# Sequence changes in a nanobody designed against a Wohlfahrtiimonas helix-turn-helix protein

Target, a helix-turn-helix domain-containing protein from Wohlfahrtiimonas: MTKKSLTNKLVYMLDILSHTSLNKLEAPRYGDTCINSTKSELEAKGCKFDHVDEMIPNRFGSESKFRRYYLIFIPEHLQKELDEYRKEKSAQPSKVKAPHSGTK

Starting binder, a nanobody (VHH) of 119 residues: QVQLQESGGGLVQAGGSLRLSCAASGISGEILFRAWYRQTPGKQRERIAIITKKGKTYYVDSVKGRFTISRDDAKNTMYLQMNSLIPEDTAVYYCNLLLLVGGLVGDFWGRGTQVTVSS

Modelled complex:
């Protein structure tokens, strides 16, 4: 019997967010086309986030404001799901080494 | 320009304590978040502790109650007090700063310090 509360995508993104921060320019690199929705879904399940707004230059000579999210708390029931996901991921390590938060 | 240097790692017996320090130099922006990560060979880095700009702290369950993150803003230094160490804490520990410089956010990492907990 499974008691999963997270979809495969959500637990994958929870794992990413547990060790890096992301804004919406970076999230698509992990297959997440709407980081705001991902953050809201995880919050609804008990995670807590903080954020900072950054001004990022674009190729057209101006700047755009993007919210960067930091996961700061994972409730115990989601931590158990994350731990199980990580055990499965250890057998498939190709996706575990791409922590990129926009630093140079 | 920005450089982070961890210190305080080493070999310690299970049940022992260590205090890691992370000195930051070349800071020209605002420090938004401070964190400690650890990594064992072949695995991804795990963020184990974070202290926010307002001083709130959060820990992963595996270190909660045993590890304490703290900071000294005047010295741009952060610390990790590690008590009741177990062999599973053996890892390279990295400090991490998030800076806001000219409206841009950047992550900066130290080179890592080895902590080895013998059984």
């Amino acid at each position: 019997m499974t008691k999963k509360s997270l979809t495969n995508k959500l637990v994958y993104m929870l794992d990413i967010l547990s060790h890096t921060s992301l804004n919406k320019l970076e999230a698509p690199r992990y297959g997440d086309t709407c980081i705001n929705s991902t953050k809201s879904e995880l919050e609804a399940k008990g995670c807590k986030f903080d954020h900072v707004d950054e001004m990022i230059p674009n190729r057209f000579g101006s700047e755009s404001k993007f919210r960067r999210y930091y996961l700061i708390f994972i409730p115990e029931h989601l931590q158990k799901e994350l731990d199980e996901y990580r055990k499965e991921k250890s057998a498939q390590p190709s996706k575990v080494k791409a922590p990129h938060s926009g630093t140079k | 320009q920005v450089q982070l240097q961890e210190s305080g790692g080493g070999l310690v017996q299970a049940g022992g304590s260590l205090r890691l320090s992370c000195a930051a130099s070349g800071i020209s922006g605002e420090i938004l978040f401070r964190a400690w990560y650890r990594q064992t060979p072949g695995k991804q880095r795990e963020r184990i502790a974070i202290i926010t700009k307002k001083g709130k702290t959060y820990y992963v369950d595996s270190v909660k109650g045993r590890f304490t993150i703290s900071r000294d803003d005047a010295k741009n230094t952060m610390y990790l007090q590690m008590n009741s160490l177990i062999p599973e804490d053996t890892a390279v520990y990295y400090c991490n700063l998030l800076l806001l410089v000219g409206g841009l956010v950047g992550d900066f990492w130290g080179r890592g310090t080895q902590v080895t907990v013998s059984s």

The site spans target strands carrying the hydrophobic residues Val52, Met55, Ile56, Tyr70, Ile72 and Phe73 among charged ones such as Lys48, Asp53, Glu54 and Arg68. It extends to helical residues that include Asp15, His19 and Lys89. Numbering is sequential along each chain and follows no antibody scheme. All structures and shifts in binding described here come from computation, with no measurement behind them. Each variant is built on and compared with the working design, the best sequence so far.

## S28I

Binder Ser28, in CDR1, becomes isoleucine. Its original contacts are unknown, because the starting design cannot be placed reliably on the target. In the S28I variant, the binder's predicted hold on the target is stronger, and the change is kept.

The complex now has a defined arrangement, yet Ile28 makes no consistent contact with the target. The benefit may be indirect, perhaps through the branched side chain restricting the shape of the loop.

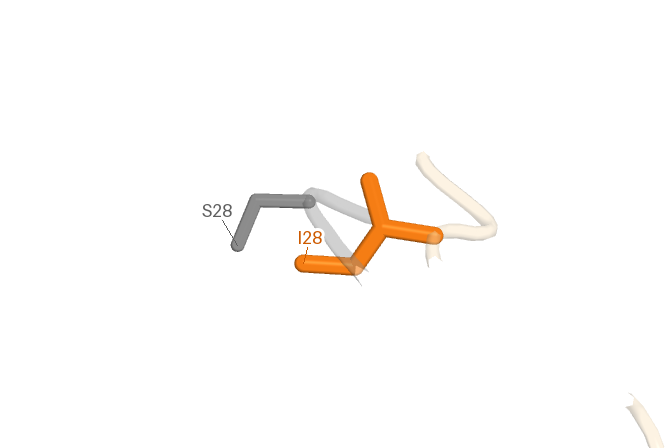
The S28I change, with the old side chain gray and the new one orange; target residues, blue in close-ups, are too distant to appear here. The close-ups each come from a single predicted structure, whose polar contacts are dashed; the discussion ignores those that don't recur across predictions.

## L100T

Binder Leu100 in CDR3 rests against target Val52. If the binder takes on L100T, its engagement with the target will likely be severely impaired, so leucine stays.

No dependable binding geometry emerges. Threonine is shorter and more polar than leucine and probably cannot cover the valine as well.

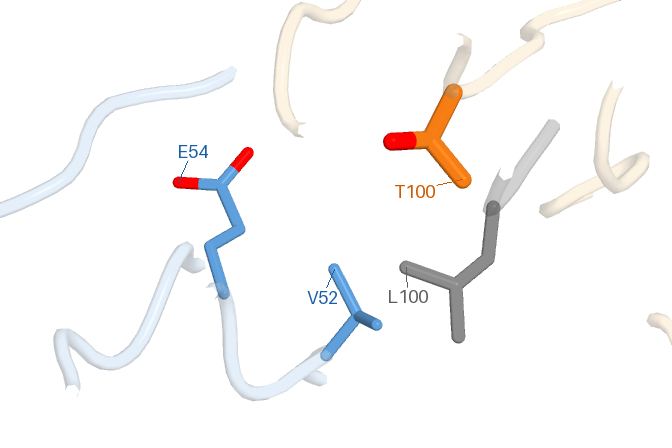
The L100T change beside target Val52 and Glu54.

## Y58F

This change removes the hydroxyl from binder Tyr58, a CDR2 residue lying against target Lys48, Ile72 and Phe73. The Y58F mutant is expected to bind about as well as the working design, which retains tyrosine.

Phe58 still meets target Ile72 and Phe73. The contact with target Lys48 disappears, as does that between binder Asp61 and target Glu76. The aromatic ring therefore seems to matter more than its hydroxyl.

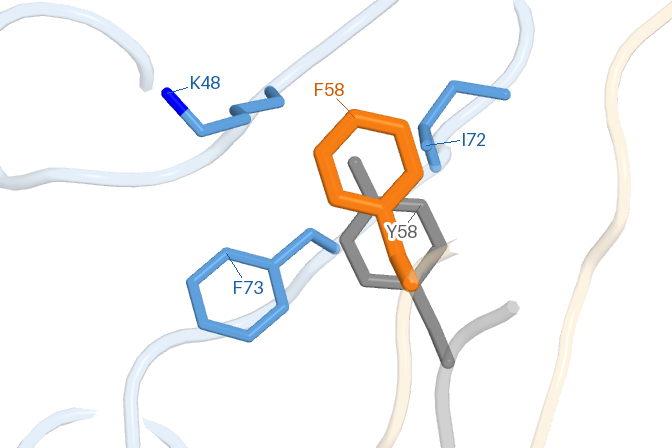
The Y58F change with target Lys48, Ile72 and Phe73.

## K53H, L98D and L104S

Of the binder residues replaced here, Lys53 in CDR2 has no regular partner, Leu98 in CDR3 sits against target Tyr70, and Leu104 in CDR3 grazes target Glu54, Met55 and Ile56. In this variant, the modelled hold on the target is weaker, and none of the changes is kept.

The binder's position becomes uncertain. Putting a charged aspartate where leucine covered an aromatic ring is a plausible cause, but the effects of the three changes cannot be separated.

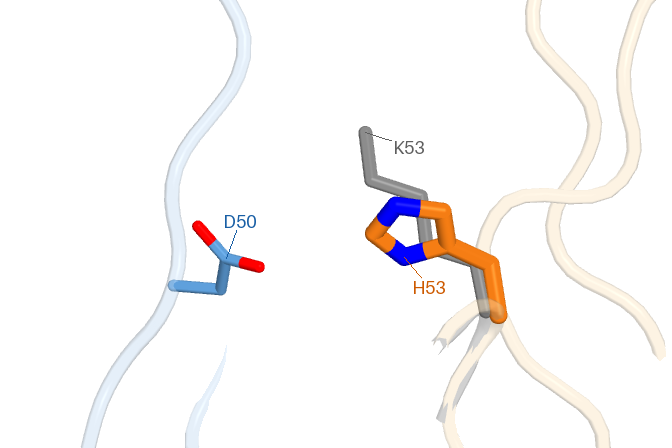
The K53H change near target Asp50, with the variant overlaid on the earlier design's pose.

## L32I, L98I and G103L

Binder Leu32 in CDR1 touches target Val52 and Tyr70, and binder Leu98 shares that tyrosine. Gly103 in CDR3 forms a main-chain hydrogen bond with the backbone of target Met55. If the binder takes on L32I, L98I and G103L, its engagement is predicted to fall sharply, and the set is dropped.

The variant has no well-defined placement. Isoleucine branches closer to the backbone than leucine and may fit poorly around the tyrosine, while losing glycine may constrain CDR3. No single change can be blamed.

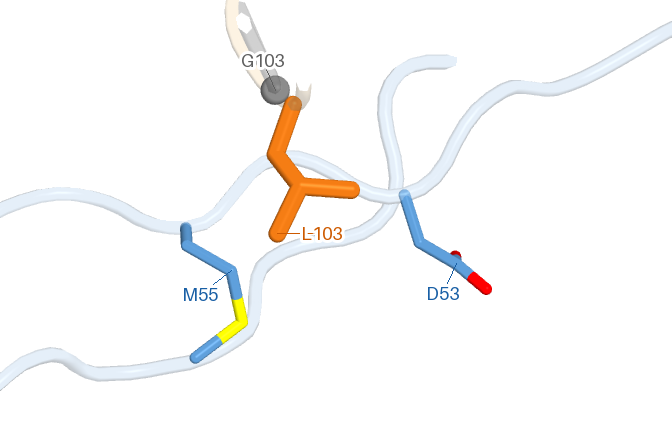
The G103L change with target Asp53 and Met55.

## V105D

Aspartate replaces binder Val105, a CDR3 residue that lies against target Glu54 and Arg68 and hydrogen-bonds to that glutamate through its backbone. The V105D mutant is expected to bind far less avidly than the working design, so valine remains.

Its contacts cannot be assigned with confidence. Although aspartate could in principle pair with target Arg68, repulsion from target Glu54 and the loss of valine's nonpolar surface probably dominate.

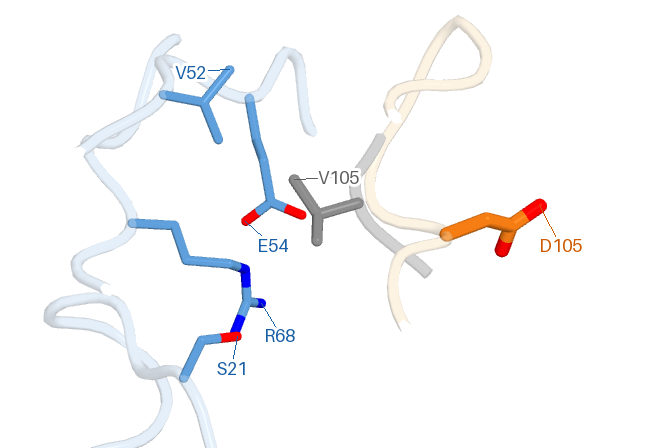
The V105D change, superimposed on the earlier design's pose, with target Ser21, Val52, Glu54 and Arg68.

## L100K

Binder Leu100, the neighbor of target Val52, becomes lysine. In the L100K variant, the computed hold on the target is much weaker, and the change is discarded.

The binder finds no clear orientation. Acidic target residues lie nearby, but any attraction to them apparently fails to offset placing a charge at a hydrophobic contact.

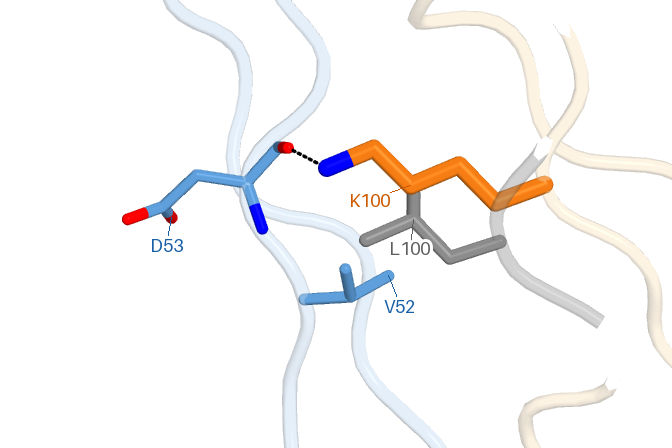
The L100K change next to target Val52 and Asp53.

## L32M

Methionine replaces binder Leu32, which contacts target Val52 and Tyr70. If the binder takes on L32M, its predicted engagement is greatly enhanced. The working design now carries S28I and L32M.

Met32 keeps target Val52 but leaves Tyr70, and the binder shifts on the target. Binder Phe33 gains contact with target Asp50 and Val52, and binder Tyr37 reaches target His19, while binder Asp61 parts from target Glu76. The flexible, unbranched methionine may help by letting its neighbors settle closer.

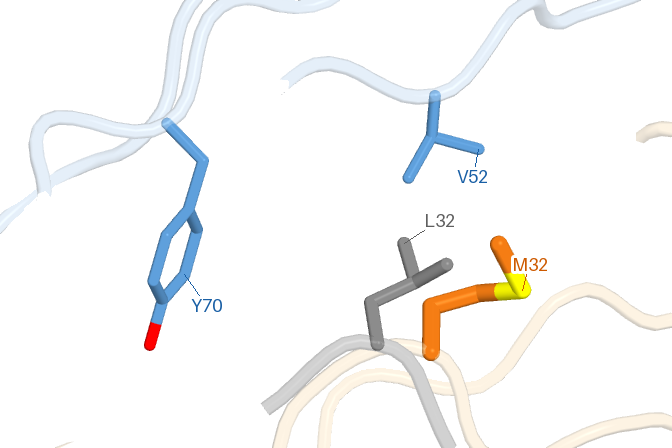
The L32M change with target Val52 and Tyr70.

## I50M

Binder Ile50, in CDR2, nestles against target Tyr70 and Ile72 and is changed to methionine. The I50M mutant is predicted to bind much less avidly than the working design and is set aside.

No trustworthy arrangement of the complex results. Both residues are hydrophobic, which suggests that this spot depends on the compact, branched shape of isoleucine.

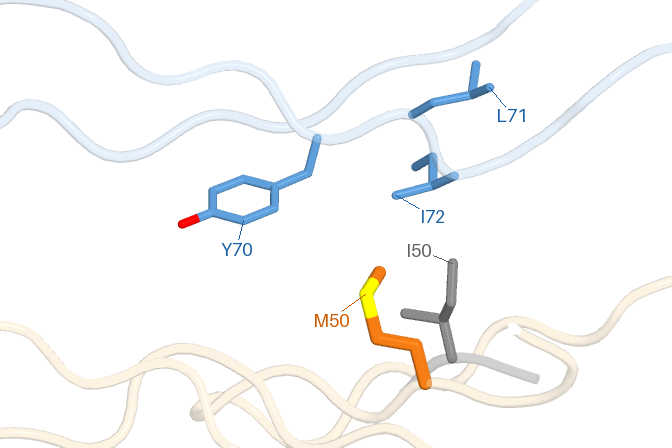
The I50M change with target Tyr70, Leu71 and Ile72.

## T52D

Binder Thr52 in CDR2, which only brushes target Asp50, becomes aspartate. In the T52D variant, the modelled hold on the target is far weaker, so threonine is retained.

The binder can no longer be positioned reliably. Repulsion between neighboring carboxylates is the likely reason, since charge can matter even where direct contact is slight.

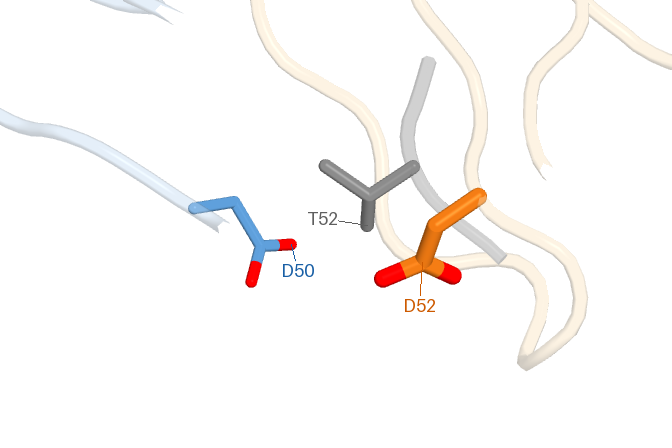
The T52D change beside target Asp50.

## L100D

Aspartate replaces binder Leu100, which still leans on target Val52. If the binder takes on L100D, its engagement is expected to be heavily impaired, and the working design stays as it is.

The resulting geometry is uncertain. Aspartate probably removes the hydrophobic contact while adding negative charge near target Asp53.

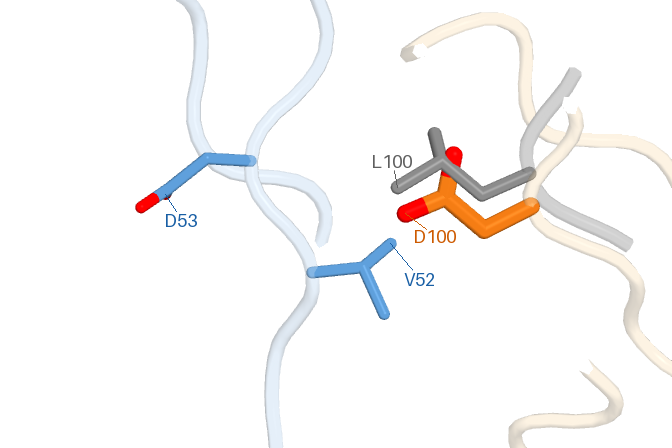
The L100D change with target Val52 and Asp53.

## L100Q

Here binder Leu100, the partner of target Val52, becomes glutamine. The L100Q mutant is computed to bind far less avidly than the working design and is not carried forward.

It too lacks a settled placement. Glutamine is neutral and similar to leucine in size, so charge alone cannot explain the losses here. The common factor with threonine, lysine and aspartate appears to be a polar group where the valine favors a nonpolar one.

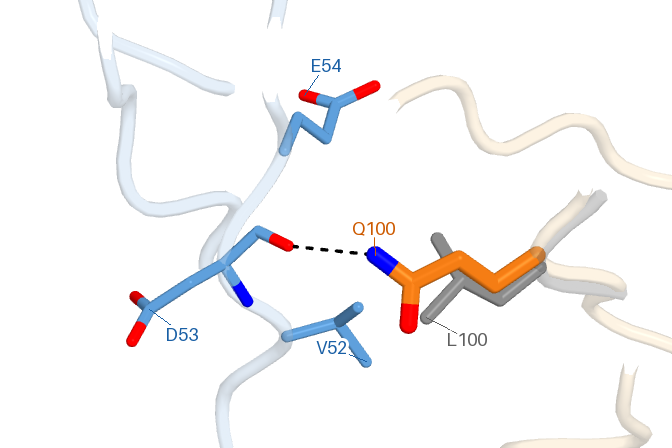
The L100Q change with target Val52, Asp53 and Glu54.

## F33Y

This change adds a hydroxyl to binder Phe33, a CDR1 residue in contact with target Asp50, Val52 and Tyr70. In the F33Y variant, the predicted hold on the target is much weaker, and phenylalanine stays.

Tyr33 keeps those contacts and adds a hydrogen bond to target Asp50. Elsewhere, however, binder Gln44 and Arg47 lose their hydrogen bonds to target His19 and Tyr70 respectively, and binder Leu104 leaves target Ile56. Accommodating the hydroxyl may cost more across the interface than the new bond returns.

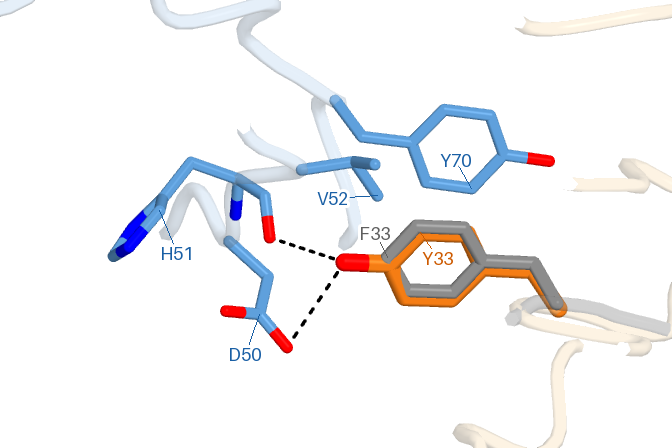
The F33Y change among target Asp50, His51, Val52 and Tyr70.

## M32L, K56E and L104R

Binder Met32, which touches target Val52, reverts to leucine. Binder Lys56 in CDR2, with no persistent contact, becomes glutamate, and binder Leu104, resting on target Ile56, becomes arginine. If the binder takes on all three, its engagement is predicted to be enhanced. This variant becomes the working design.

Leu32 meets target Val52 and Tyr70, Glu56 lightly touches target Lys48, and Arg104 maintains the contact with target Ile56. The binder shifts again. In its framework, Gln44 now hydrogen-bonds to target Asp15 and Lys89, and the Arg45 backbone to target His19. The contacts that binder Phe33 and Tyr37 gained with L32M are lost.

Better charge matching may contribute, with Glu56 near target Lys48 and Arg104 near target Glu54, but no variant isolates either change.

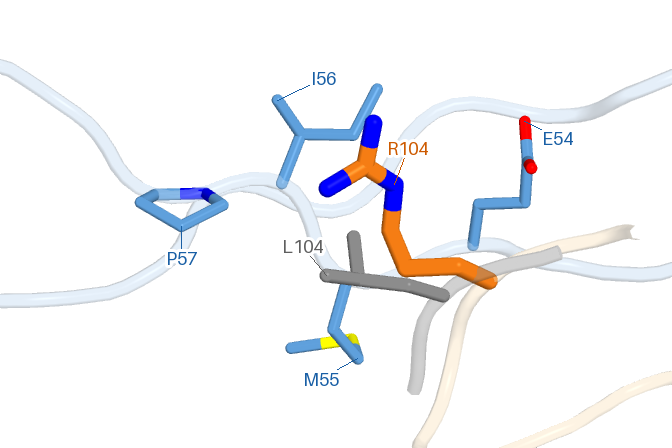
The L104R change with target Glu54, Met55, Ile56 and Pro57.

## G29S

Serine replaces binder Gly29, a CDR1 residue with no stable partner on the target. The G29S mutant is expected to bind much as the working design does, and glycine is kept.

Ser29 also makes no lasting contact, which probably explains why a small side chain is tolerated.

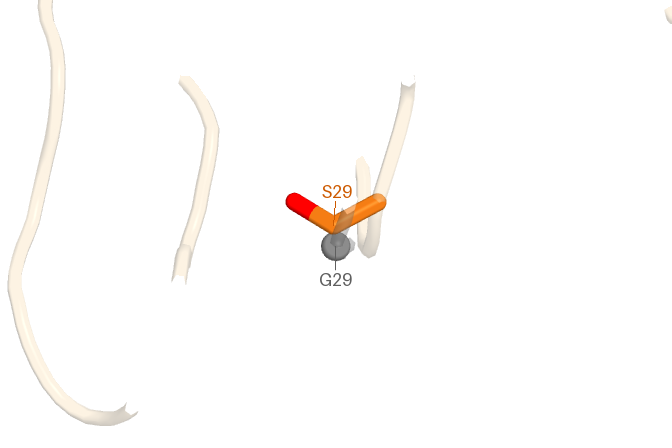
The G29S change, with no target residue near enough to draw.

## T52P, L100Y and G103L

In the working design, binder Thr52 lies against target Ile72, binder Leu100 meets target Val52, and binder Gly103 bonds backbone to backbone with target Met55. In the variant with proline, tyrosine and leucine at these respective positions, the computed hold is far weaker, and the changes are rejected.

Pro52 still touches target Ile72, and Leu103 keeps the backbone bond while adding contact with target Met55. Tyr100 trades target Val52 for a hydrogen bond to the backbone of target Asp53. Binder Leu32, Gln44 and Asp61 lose their links to target Tyr70, Asp15 and Glu76, respectively. Harm from replacing Leu100 would agree with the single changes there, though the other two changes may also contribute.

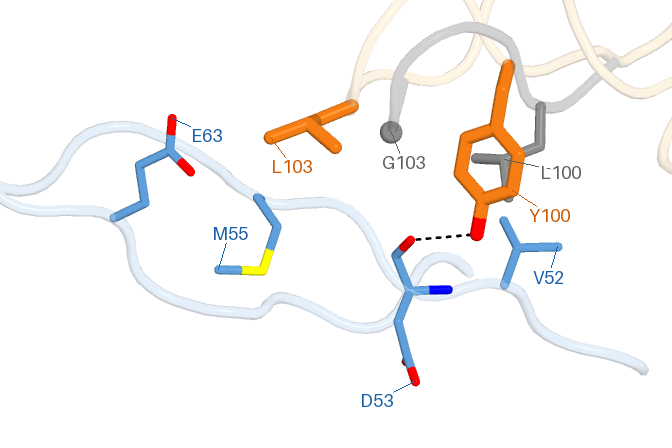
The G103L and L100Y changes with target Val52, Asp53, Met55 and Glu63.

## Final design: S28I, K56E and L104R

The best design overall is: QVQLQESGGGLVQAGGSLRLSCAASGIIGEILFRAWYRQTPGKQRERIAIITKKGETYYVDSVKGRFTISRDDAKNTMYLQMNSLIPEDTAVYYCNLLLLVGGRVGDFWGRGTQVTVSS

It is predicted to bind far better than the starting design, with moderate confidence in the modelled interface.

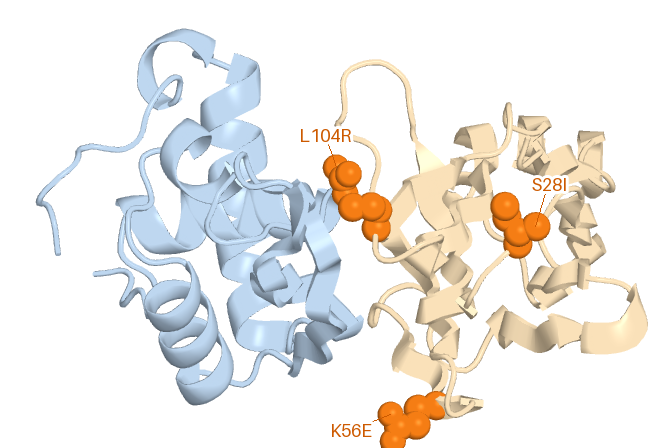
The final complex, with the target pale blue, the binder pale orange and side chains that differ from the start shown as orange spheres.

## What the target wants from a binder

The predictions favor well-fitted hydrophobic side chains over the target's strands. Binder Leu32 and Leu100 cover target Val52, binder Leu32, Phe33 and Leu98 surround target Tyr70, and binder Ile50, Thr52 and Tyr58 meet target Ile72. Leucine is preferred at binder position 100, isoleucine at 50 and phenylalanine at 33. Position 58 accepts tyrosine or phenylalanine, and position 32 accepts leucine or methionine, with methionine well ahead when compared alone.

Around this core, the favored design makes backbone hydrogen bonds from binder Gly103 and Val105 to target Met55 and Glu54, respectively. Its framework residues Tyr37, Gln44 and Arg45 bond to the target's helices, and its Arg47 to the backbone of target Leu71. Binder Glu56 and Arg104 are favored as part of a combined change, and Ile28 helps without steady contact.

The predictions argue against polar or charged residues at binder position 100, and against aspartate at binder positions 52 and 105, near the target's own carboxylates. They also disfavor the seemingly mild I50M and F33Y, suggesting that fit within the core counts for more than chemical similarity or an added hydrogen bond.